Q: How does a small protein grip a face that mixes oily and charged chemistry? The target is Immunity protein 50 from Paenibacillaceae, possibly just one domain of it. The site consists of strands and loops, with aromatic side chains lying among acidic and other polar groups. The binder is an 80-residue minibinder.

Target sequence: MCEMNPYLYGEIIPSTSIGEYRLGIKLNELLNGIDVEYTLKKSRSNTFTHVVDIEGMSFFFDFSTELLIQITVSSGYKGKYKGLIGIGSILIEYKDQISYQLDKEDNDCGLFLPNAPGMWIQTAKWGDDNAPIELISVNKIHKNW

Starting binder: MERRRFKIEVRKTRFGIFYVRVSTEDGSEAKYHIFLDLGDIADFLFYLSYVLGADLEIDLESANDPELKEMLRKVIEELQ

A: A binder has to cover the oily patches without denying the polar groups their partners. Every structure described here, and every gain, loss or lack of change, is a computed estimate, not a measurement. Swaps are always in the binder, and each variant is built on and compared with the best design so far.

Q: What happens with Ala30 to Ile?

A: It is predicted to be neutral. Ala30, in a loop, only grazes target Glu134. Ile30 makes a backbone hydrogen bond to target Ser75, while a few packing contacts disappear elsewhere, perhaps offsetting it. The starting design stays.

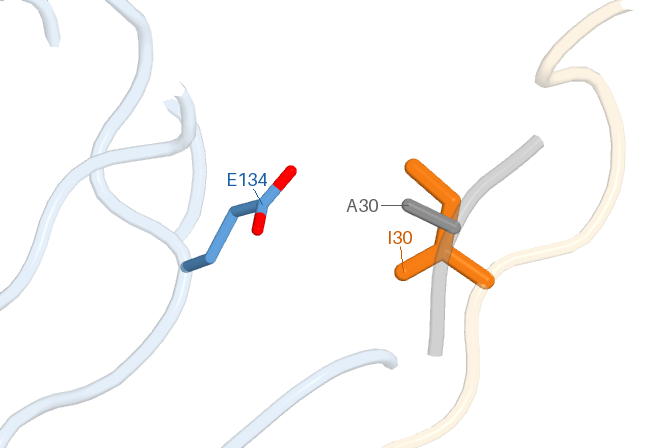
Ala30 to Ile beside target Glu134, with the old side chain gray, the new one orange and target residues blue. Dashes in these pictures mark polar contacts in a single prediction; the text goes by what most predictions agree on, which may be fewer bonds.

Q: And Thr24 to Ala together with Ile34 to Phe?

A: The pair is predicted to be beneficial and is carried forward. Loop position 24 has no steady target contact either way. On the third strand, Ile34 rests against target Phe60 and Thr72. Phe34 keeps both, reaches target Ser58 and Leu135, and makes a backbone hydrogen bond to target Lys41. The ring plausibly covers this patch more fully, but neither swap can be credited alone.

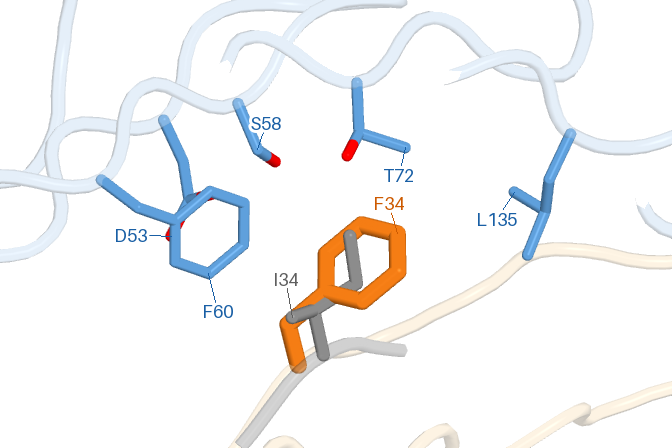
Ile34 to Phe among target Ser58, Phe60, Thr72 and Leu135.

Q: What about Leu36 to Lys?

A: This is predicted to be strongly deleterious, so Leu stays. From its loop, Leu36 lies against target Ser43, Phe48 and Val51. Lys36 touches target Val51 and Phe60, forms a salt bridge with Asp53 and hydrogen-bonds to Ser58, but the binder shifts and loses contacts elsewhere. A charged tip seems ill suited to this largely oily spot, even when it finds partners.

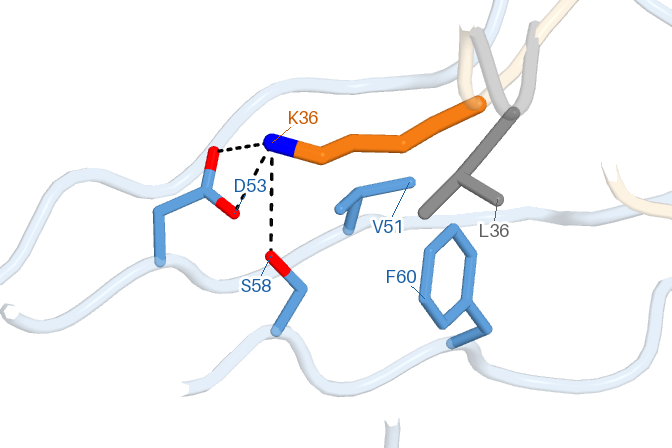
Leu36 to Lys near target Val51, Asp53, Ser58 and Phe60, with the old binder laid onto the new pose.

Q: How does Val10 to Ala fare?

A: The swap is predicted to be beneficial and joins the best design so far. Both residues, on the first strand, merely brush target Trp126, so their own contacts don't explain it. Elsewhere, binder Arg11 gains contact with target Trp120, and binder Ser62 with Trp126, suggesting an indirect effect.

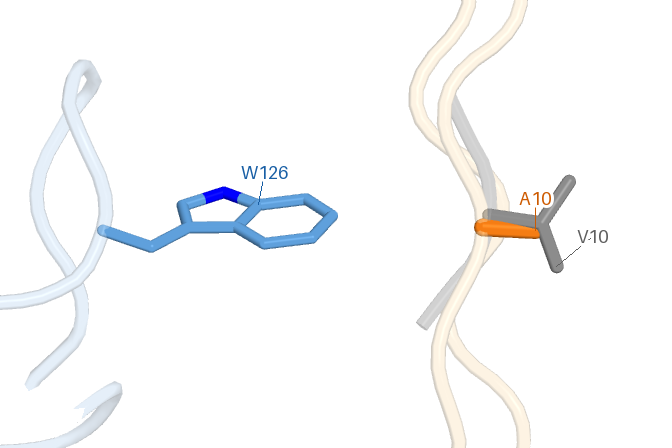
Val10 to Ala near target Trp126.

Q: And Arg14 to Met?

A: A strongly deleterious effect is predicted, and Arg is retained. Arg14 sits in a loop against target Asp103, Glu105 and Asp106, with a salt bridge to Asp103 and a backbone hydrogen bond to Asp106. Met14 still touches both aspartates but makes neither bond. This acidic loop probably needs a positive partner.

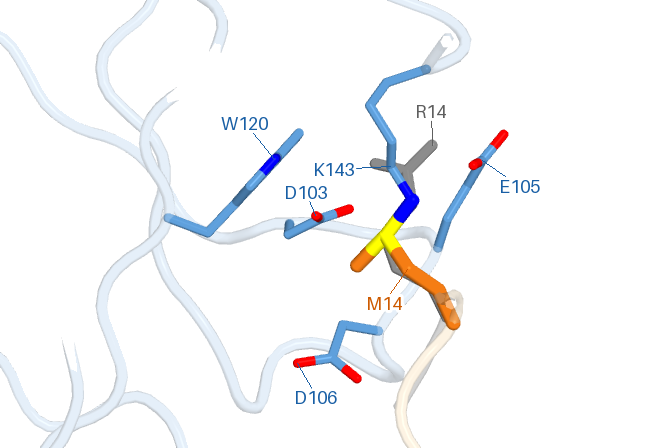
Arg14 to Met beside target Asp103, Glu105 and Asp106.

Q: What does Arg11 to Met do?

A: It is predicted to be neutral and is not adopted. On the first strand, Arg11 forms a salt bridge with target Asp106, hydrogen-bonds to Gln122 and lies along Cys109, Trp120 and Trp126. Met11 gives up both polar bonds but touches target Asp106, Cys109 and Trp126. A long, flexible side chain may be enough here.

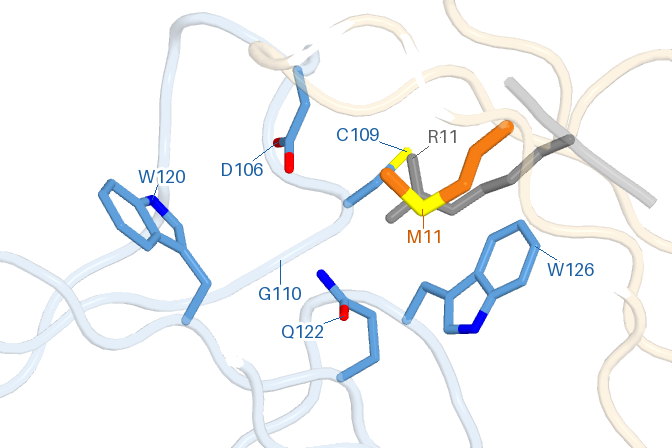
Arg11 to Met among target Asp106, Cys109, Trp120, Gln122 and Trp126.

Q: What about Phe15 to Tyr?

A: That swap is predicted to be deleterious, so Phe remains. Phe15, in a loop, contacts target Trp120 and Ile141. Tyr15 keeps Ile141 but trades Trp120 for Trp145, and binder Arg14 loses its packing against target Asp106. The added hydroxyl gains no hydrogen bond and may displace the ring.

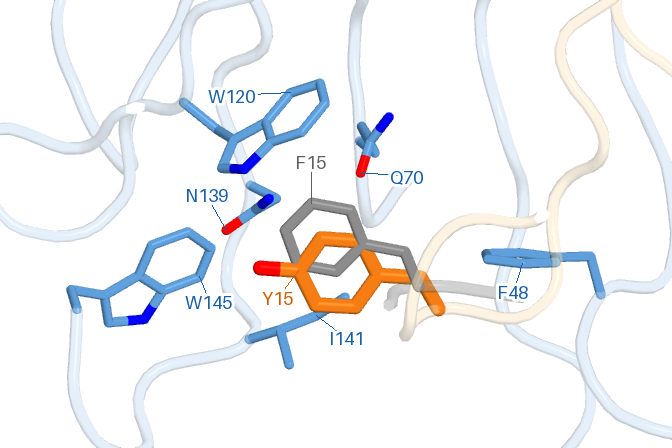
Phe15 to Tyr near target Trp120, Ile141 and Trp145.

Q: And Lys12 to Arg?

A: The prediction is neutral, and Lys stays. Either residue on this first-strand position hardly reaches target Asp106, and the charge is unchanged, so the target probably senses little difference.

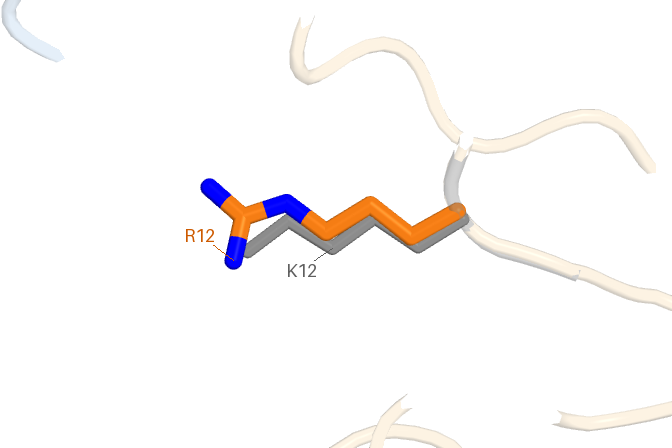
Lys12 to Arg, with no target residue close enough to be drawn.

Q: How about Tyr32 to Phe?

A: It is predicted to be strongly deleterious and is set aside. From the third strand, Tyr32 hydrogen-bonds to target Gln122, Trp126 and Glu134 while resting on Glu134 and Leu135. Phe32 keeps that packing and adds target Ser74, but all those hydrogen bonds vanish. Since the residues differ only by a hydroxyl, that group appears to anchor this polar cluster.

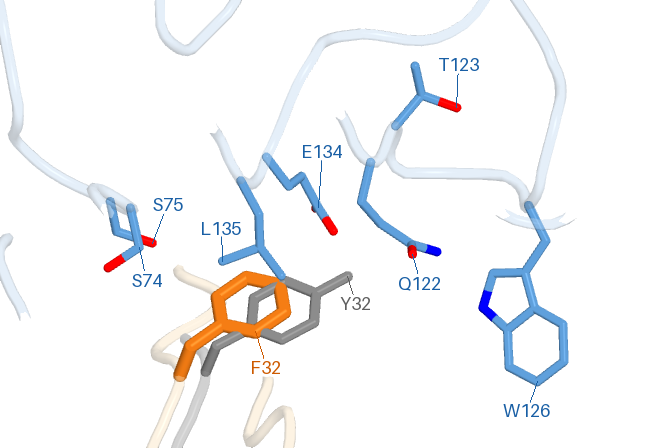
Tyr32 to Phe among target Ser74, Gln122, Trp126, Glu134 and Leu135.

Q: And Tyr32 to Trp?

A: A deleterious effect is predicted, though milder than with Phe, and Tyr stays. Trp32 hydrogen-bonds to target Glu134 and touches Leu135, but only leans on Gln122 and Trp126. Binder Arg11 also loses its bonds to target Asp106 and Gln122. The indole NH seems a partial substitute, able to donate a hydrogen bond, whereas a hydroxyl can also accept one.

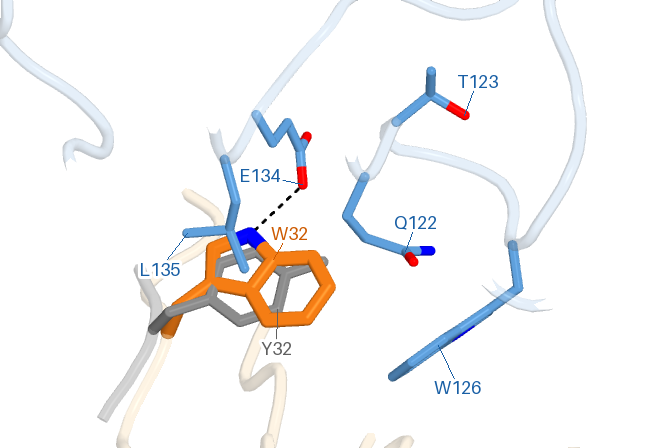
Tyr32 to Trp among target Gln122, Trp126, Glu134 and Leu135.

Q: What comes of Tyr19 to Gln?

A: This swap is predicted to be strongly beneficial and enters the best design so far. On the second strand, Tyr19 presses against target Trp120, Gln122 and Leu135. Gln19 replaces that packing with a hydrogen bond to Gln122. Elsewhere, binder Phe15 reaches target Phe48, binder Phe35 reaches target Lys41, and the backbone of binder Gly16 bonds to target Asn46. The slimmer, polar side chain may let the surfaces settle together.

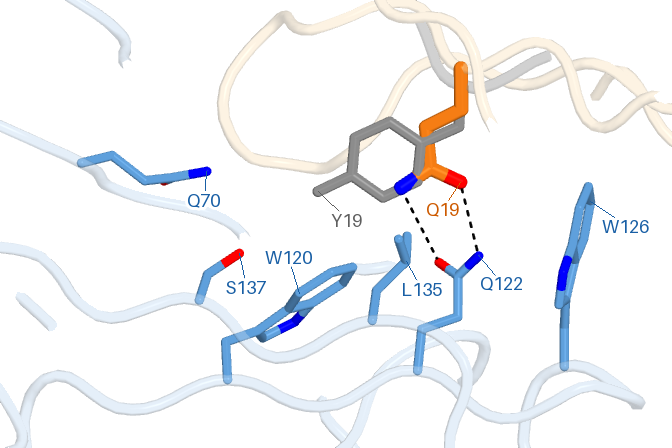
Tyr19 to Gln near target Trp120, Gln122 and Leu135.

Q: And Ser62 to Ala?

A: It comes out neutral in the prediction and is not kept. Both residues touch target Trp126 from a loop, suggesting that this contact does not need the hydroxyl.

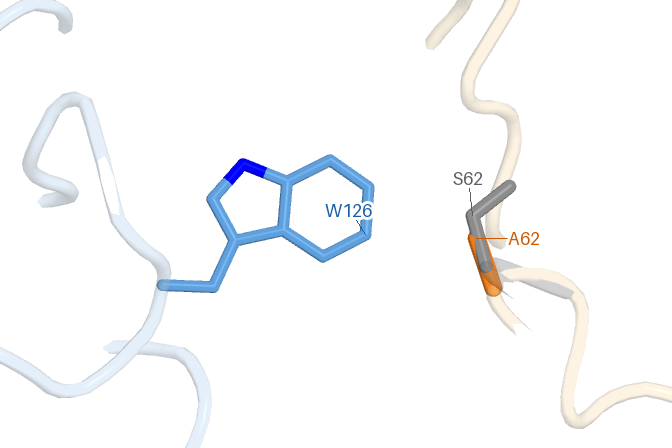
Ser62 to Ala beside target Trp126.

Q: What about Arg11 to Leu with Ala30 to Arg?

A: Together they are predicted to be strongly deleterious, and neither is kept. Leu11 still contacts target Cys109 and Trp126 but loses the bonds to Asp106 and Gln122. Arg30 turns a glancing contact with target Glu134 into a salt bridge. The binder's contacts from Phe15 to target Phe48 and from Gly16 to target Asn46 disappear. Met lost the same bonds at position 11 without a predicted cost, so Leu's branched shape or Arg30 could be responsible.

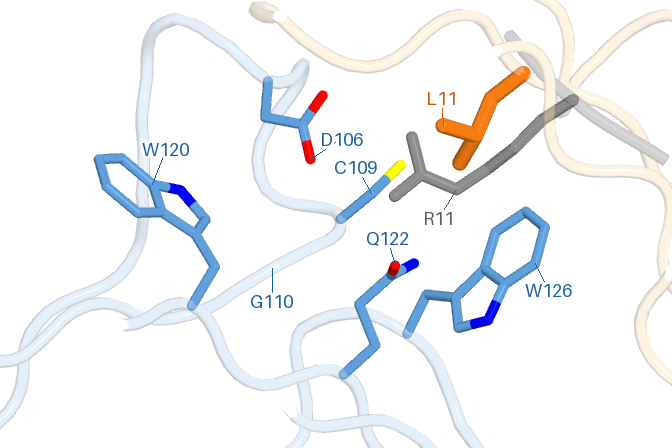
Arg11 to Leu among target Asp106, Cys109, Gln122 and Trp126.

Q: And Gln19 to Phe with Phe34 to Ile?

A: The combination is predicted to be strongly deleterious and is dropped. Phe19 exchanges the hydrogen bond to target Gln122 for packing against Trp120 and Leu135. Ile34 holds target Phe60 but lets go of Ser58, Thr72 and Leu135. Backbone bonds to target Asn46 also go. Either swap could contribute.

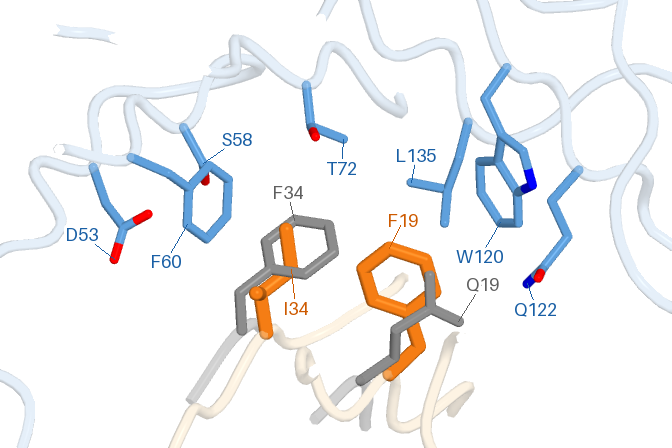
Gln19 to Phe and Phe34 to Ile near target Phe60, Thr72, Trp120, Gln122 and Leu135.

Q: What does Gln19 to Phe do alone?

A: By itself it is predicted to be strongly deleterious, so Gln stays. Phe19 touches target Gln122, Trp126 and Leu135 without a hydrogen bond. Binder Tyr32 loses its bond to target Trp126, and binder Gly16 its bond to target Asn46. With Tyr also faring worse than Gln, a ring seems to crowd this spot. This swap could account for the preceding result, leaving the role of position 34 unresolved.

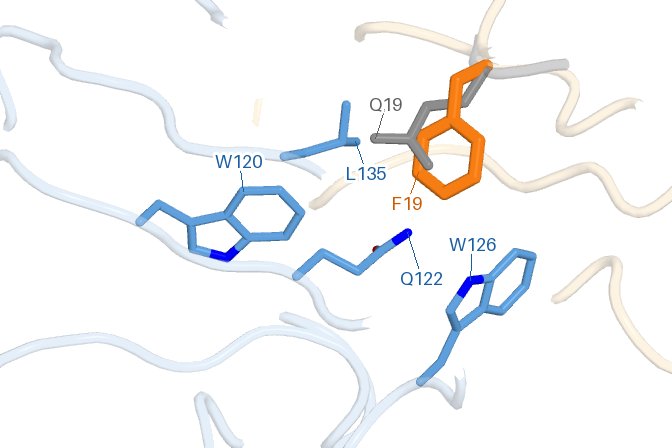
Gln19 to Phe among target Trp120, Gln122, Trp126 and Leu135.

Q: How about Arg14 to Lys with Lys31 to Arg?

A: These swaps are predicted to be neutral together and are not adopted. Lys14 reproduces Arg's contacts with the target's acidic loop, including the Asp103 salt bridge. On the third strand, Arg31 preserves Lys31's salt bridge to target Glu55. Positive charge appears to matter more than which residue supplies it.

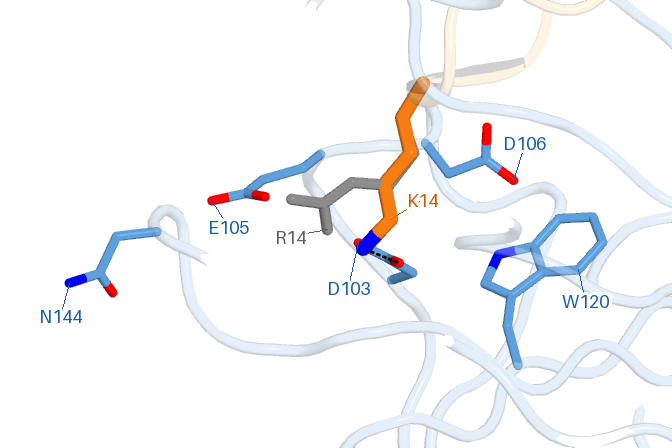
Arg14 to Lys beside target Asp103, Glu105 and Asp106.

Q: And Phe15 to Gln?

A: A neutral effect is predicted, and Phe stays. In the best design so far, Phe15 contacts target Phe48, Trp120 and Trp145. Gln15 keeps only Phe48 but adds a backbone hydrogen bond to target Thr47. A ring seems optional, so Tyr's earlier setback may reflect shape more than polarity, though the surrounding design differs.

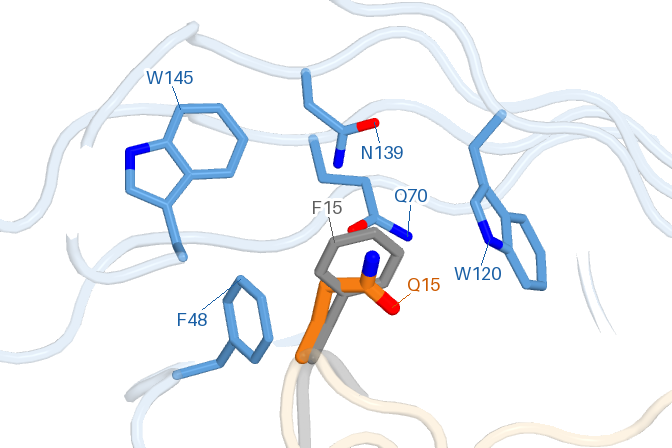
Phe15 to Gln near target Phe48, Trp120 and Trp145.

Q: What about Leu36 to Lys with Asn64 to Thr?

A: This pairing is predicted to be strongly deleterious and is discarded. Leu36 now nestles among target Ser43, Asn46, Phe48, His50, Val51 and Phe60, with a backbone bond to Asn46, whereas Lys36 only skims Ser45. In another loop, Thr64 nearly loses Asn64's contact with target Asn107. Lys36 is the likelier cause, given its earlier result alone, but Thr64 may contribute.

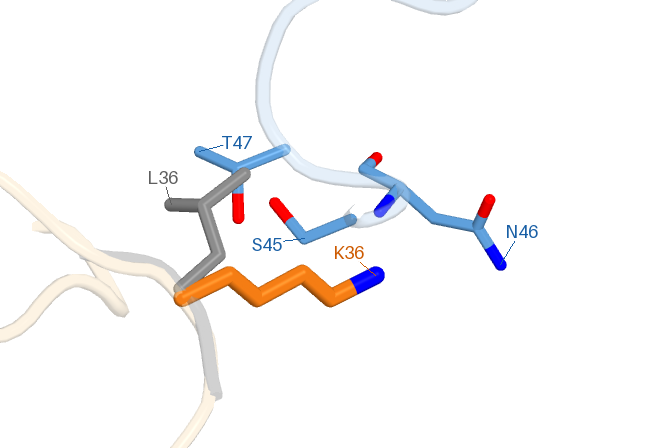
Leu36 to Lys near target Ser45, Asn46 and Thr47, with the old binder laid onto the new pose.

Q: And Phe35 to Glu?

A: It is predicted to be strongly deleterious, and Phe is retained. Phe35, on the third strand, lies against target Lys41. Glu might seem a natural partner for lysine, but the variant cannot be placed on the target with confidence, so no contacts are available to explain the result.

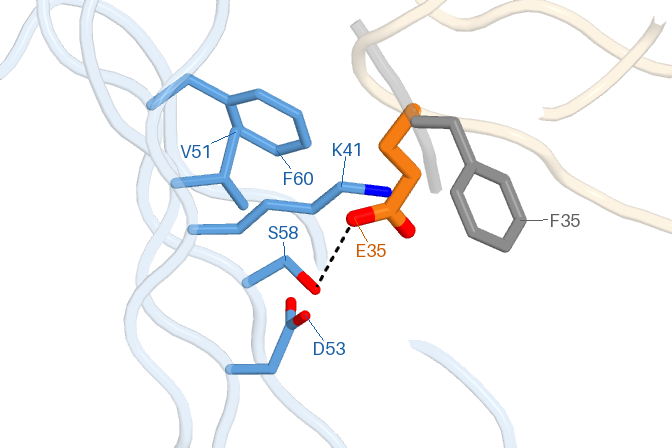
Phe35 to Glu near target Lys41, Val51, Asp53 and Phe60.

Q: Which design is best overall?

A: The one carrying Val10 to Ala, Tyr19 to Gln, Thr24 to Ala and Ile34 to Phe. It is predicted to be far better than the start, with a confidently modelled interface.

Final binder: MERRRFKIEARKTRFGIFQVRVSAEDGSEAKYHFFLDLGDIADFLFYLSYVLGADLEIDLESANDPELKEMLRKVIEELQ

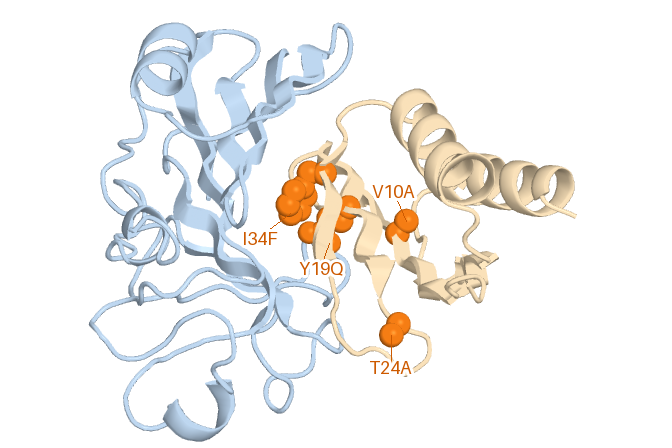
The final complex, with the target pale blue, the binder pale orange and side chains that differ from the start as orange spheres.

Q: So what does this target want from a binder?

A: The predictions favor three kinds of contact. The first is hydrophobic cover for target Phe48, Val51 and Phe60, supplied by binder Leu36 with help from Ile17 and Phe34, although Phe34's own benefit is not isolated. Beside them, binder Phe35 lies against target Lys41. The second is a hydrogen-bond network around target Gln122, Trp126 and Glu134, using the hydroxyl of binder Tyr32 and the slim amide of Gln19. The third is a positive charge at binder position 14, Arg or Lys, facing the acidic loop around target Asp103.

Away from these anchors, the predictions favor Ala over Val at binder position 10, and tolerate Met at 11, Arg at 12, Gln at 15, Ile at 30 and Ala at 62. They argue against Met at 14, Tyr at 15, Phe or Tyr at 19, Phe or Trp at 32, Glu at 35, Lys at 36, and Leu11 combined with Arg30. A new salt bridge is a poor trade in these models when the packing around it suffers.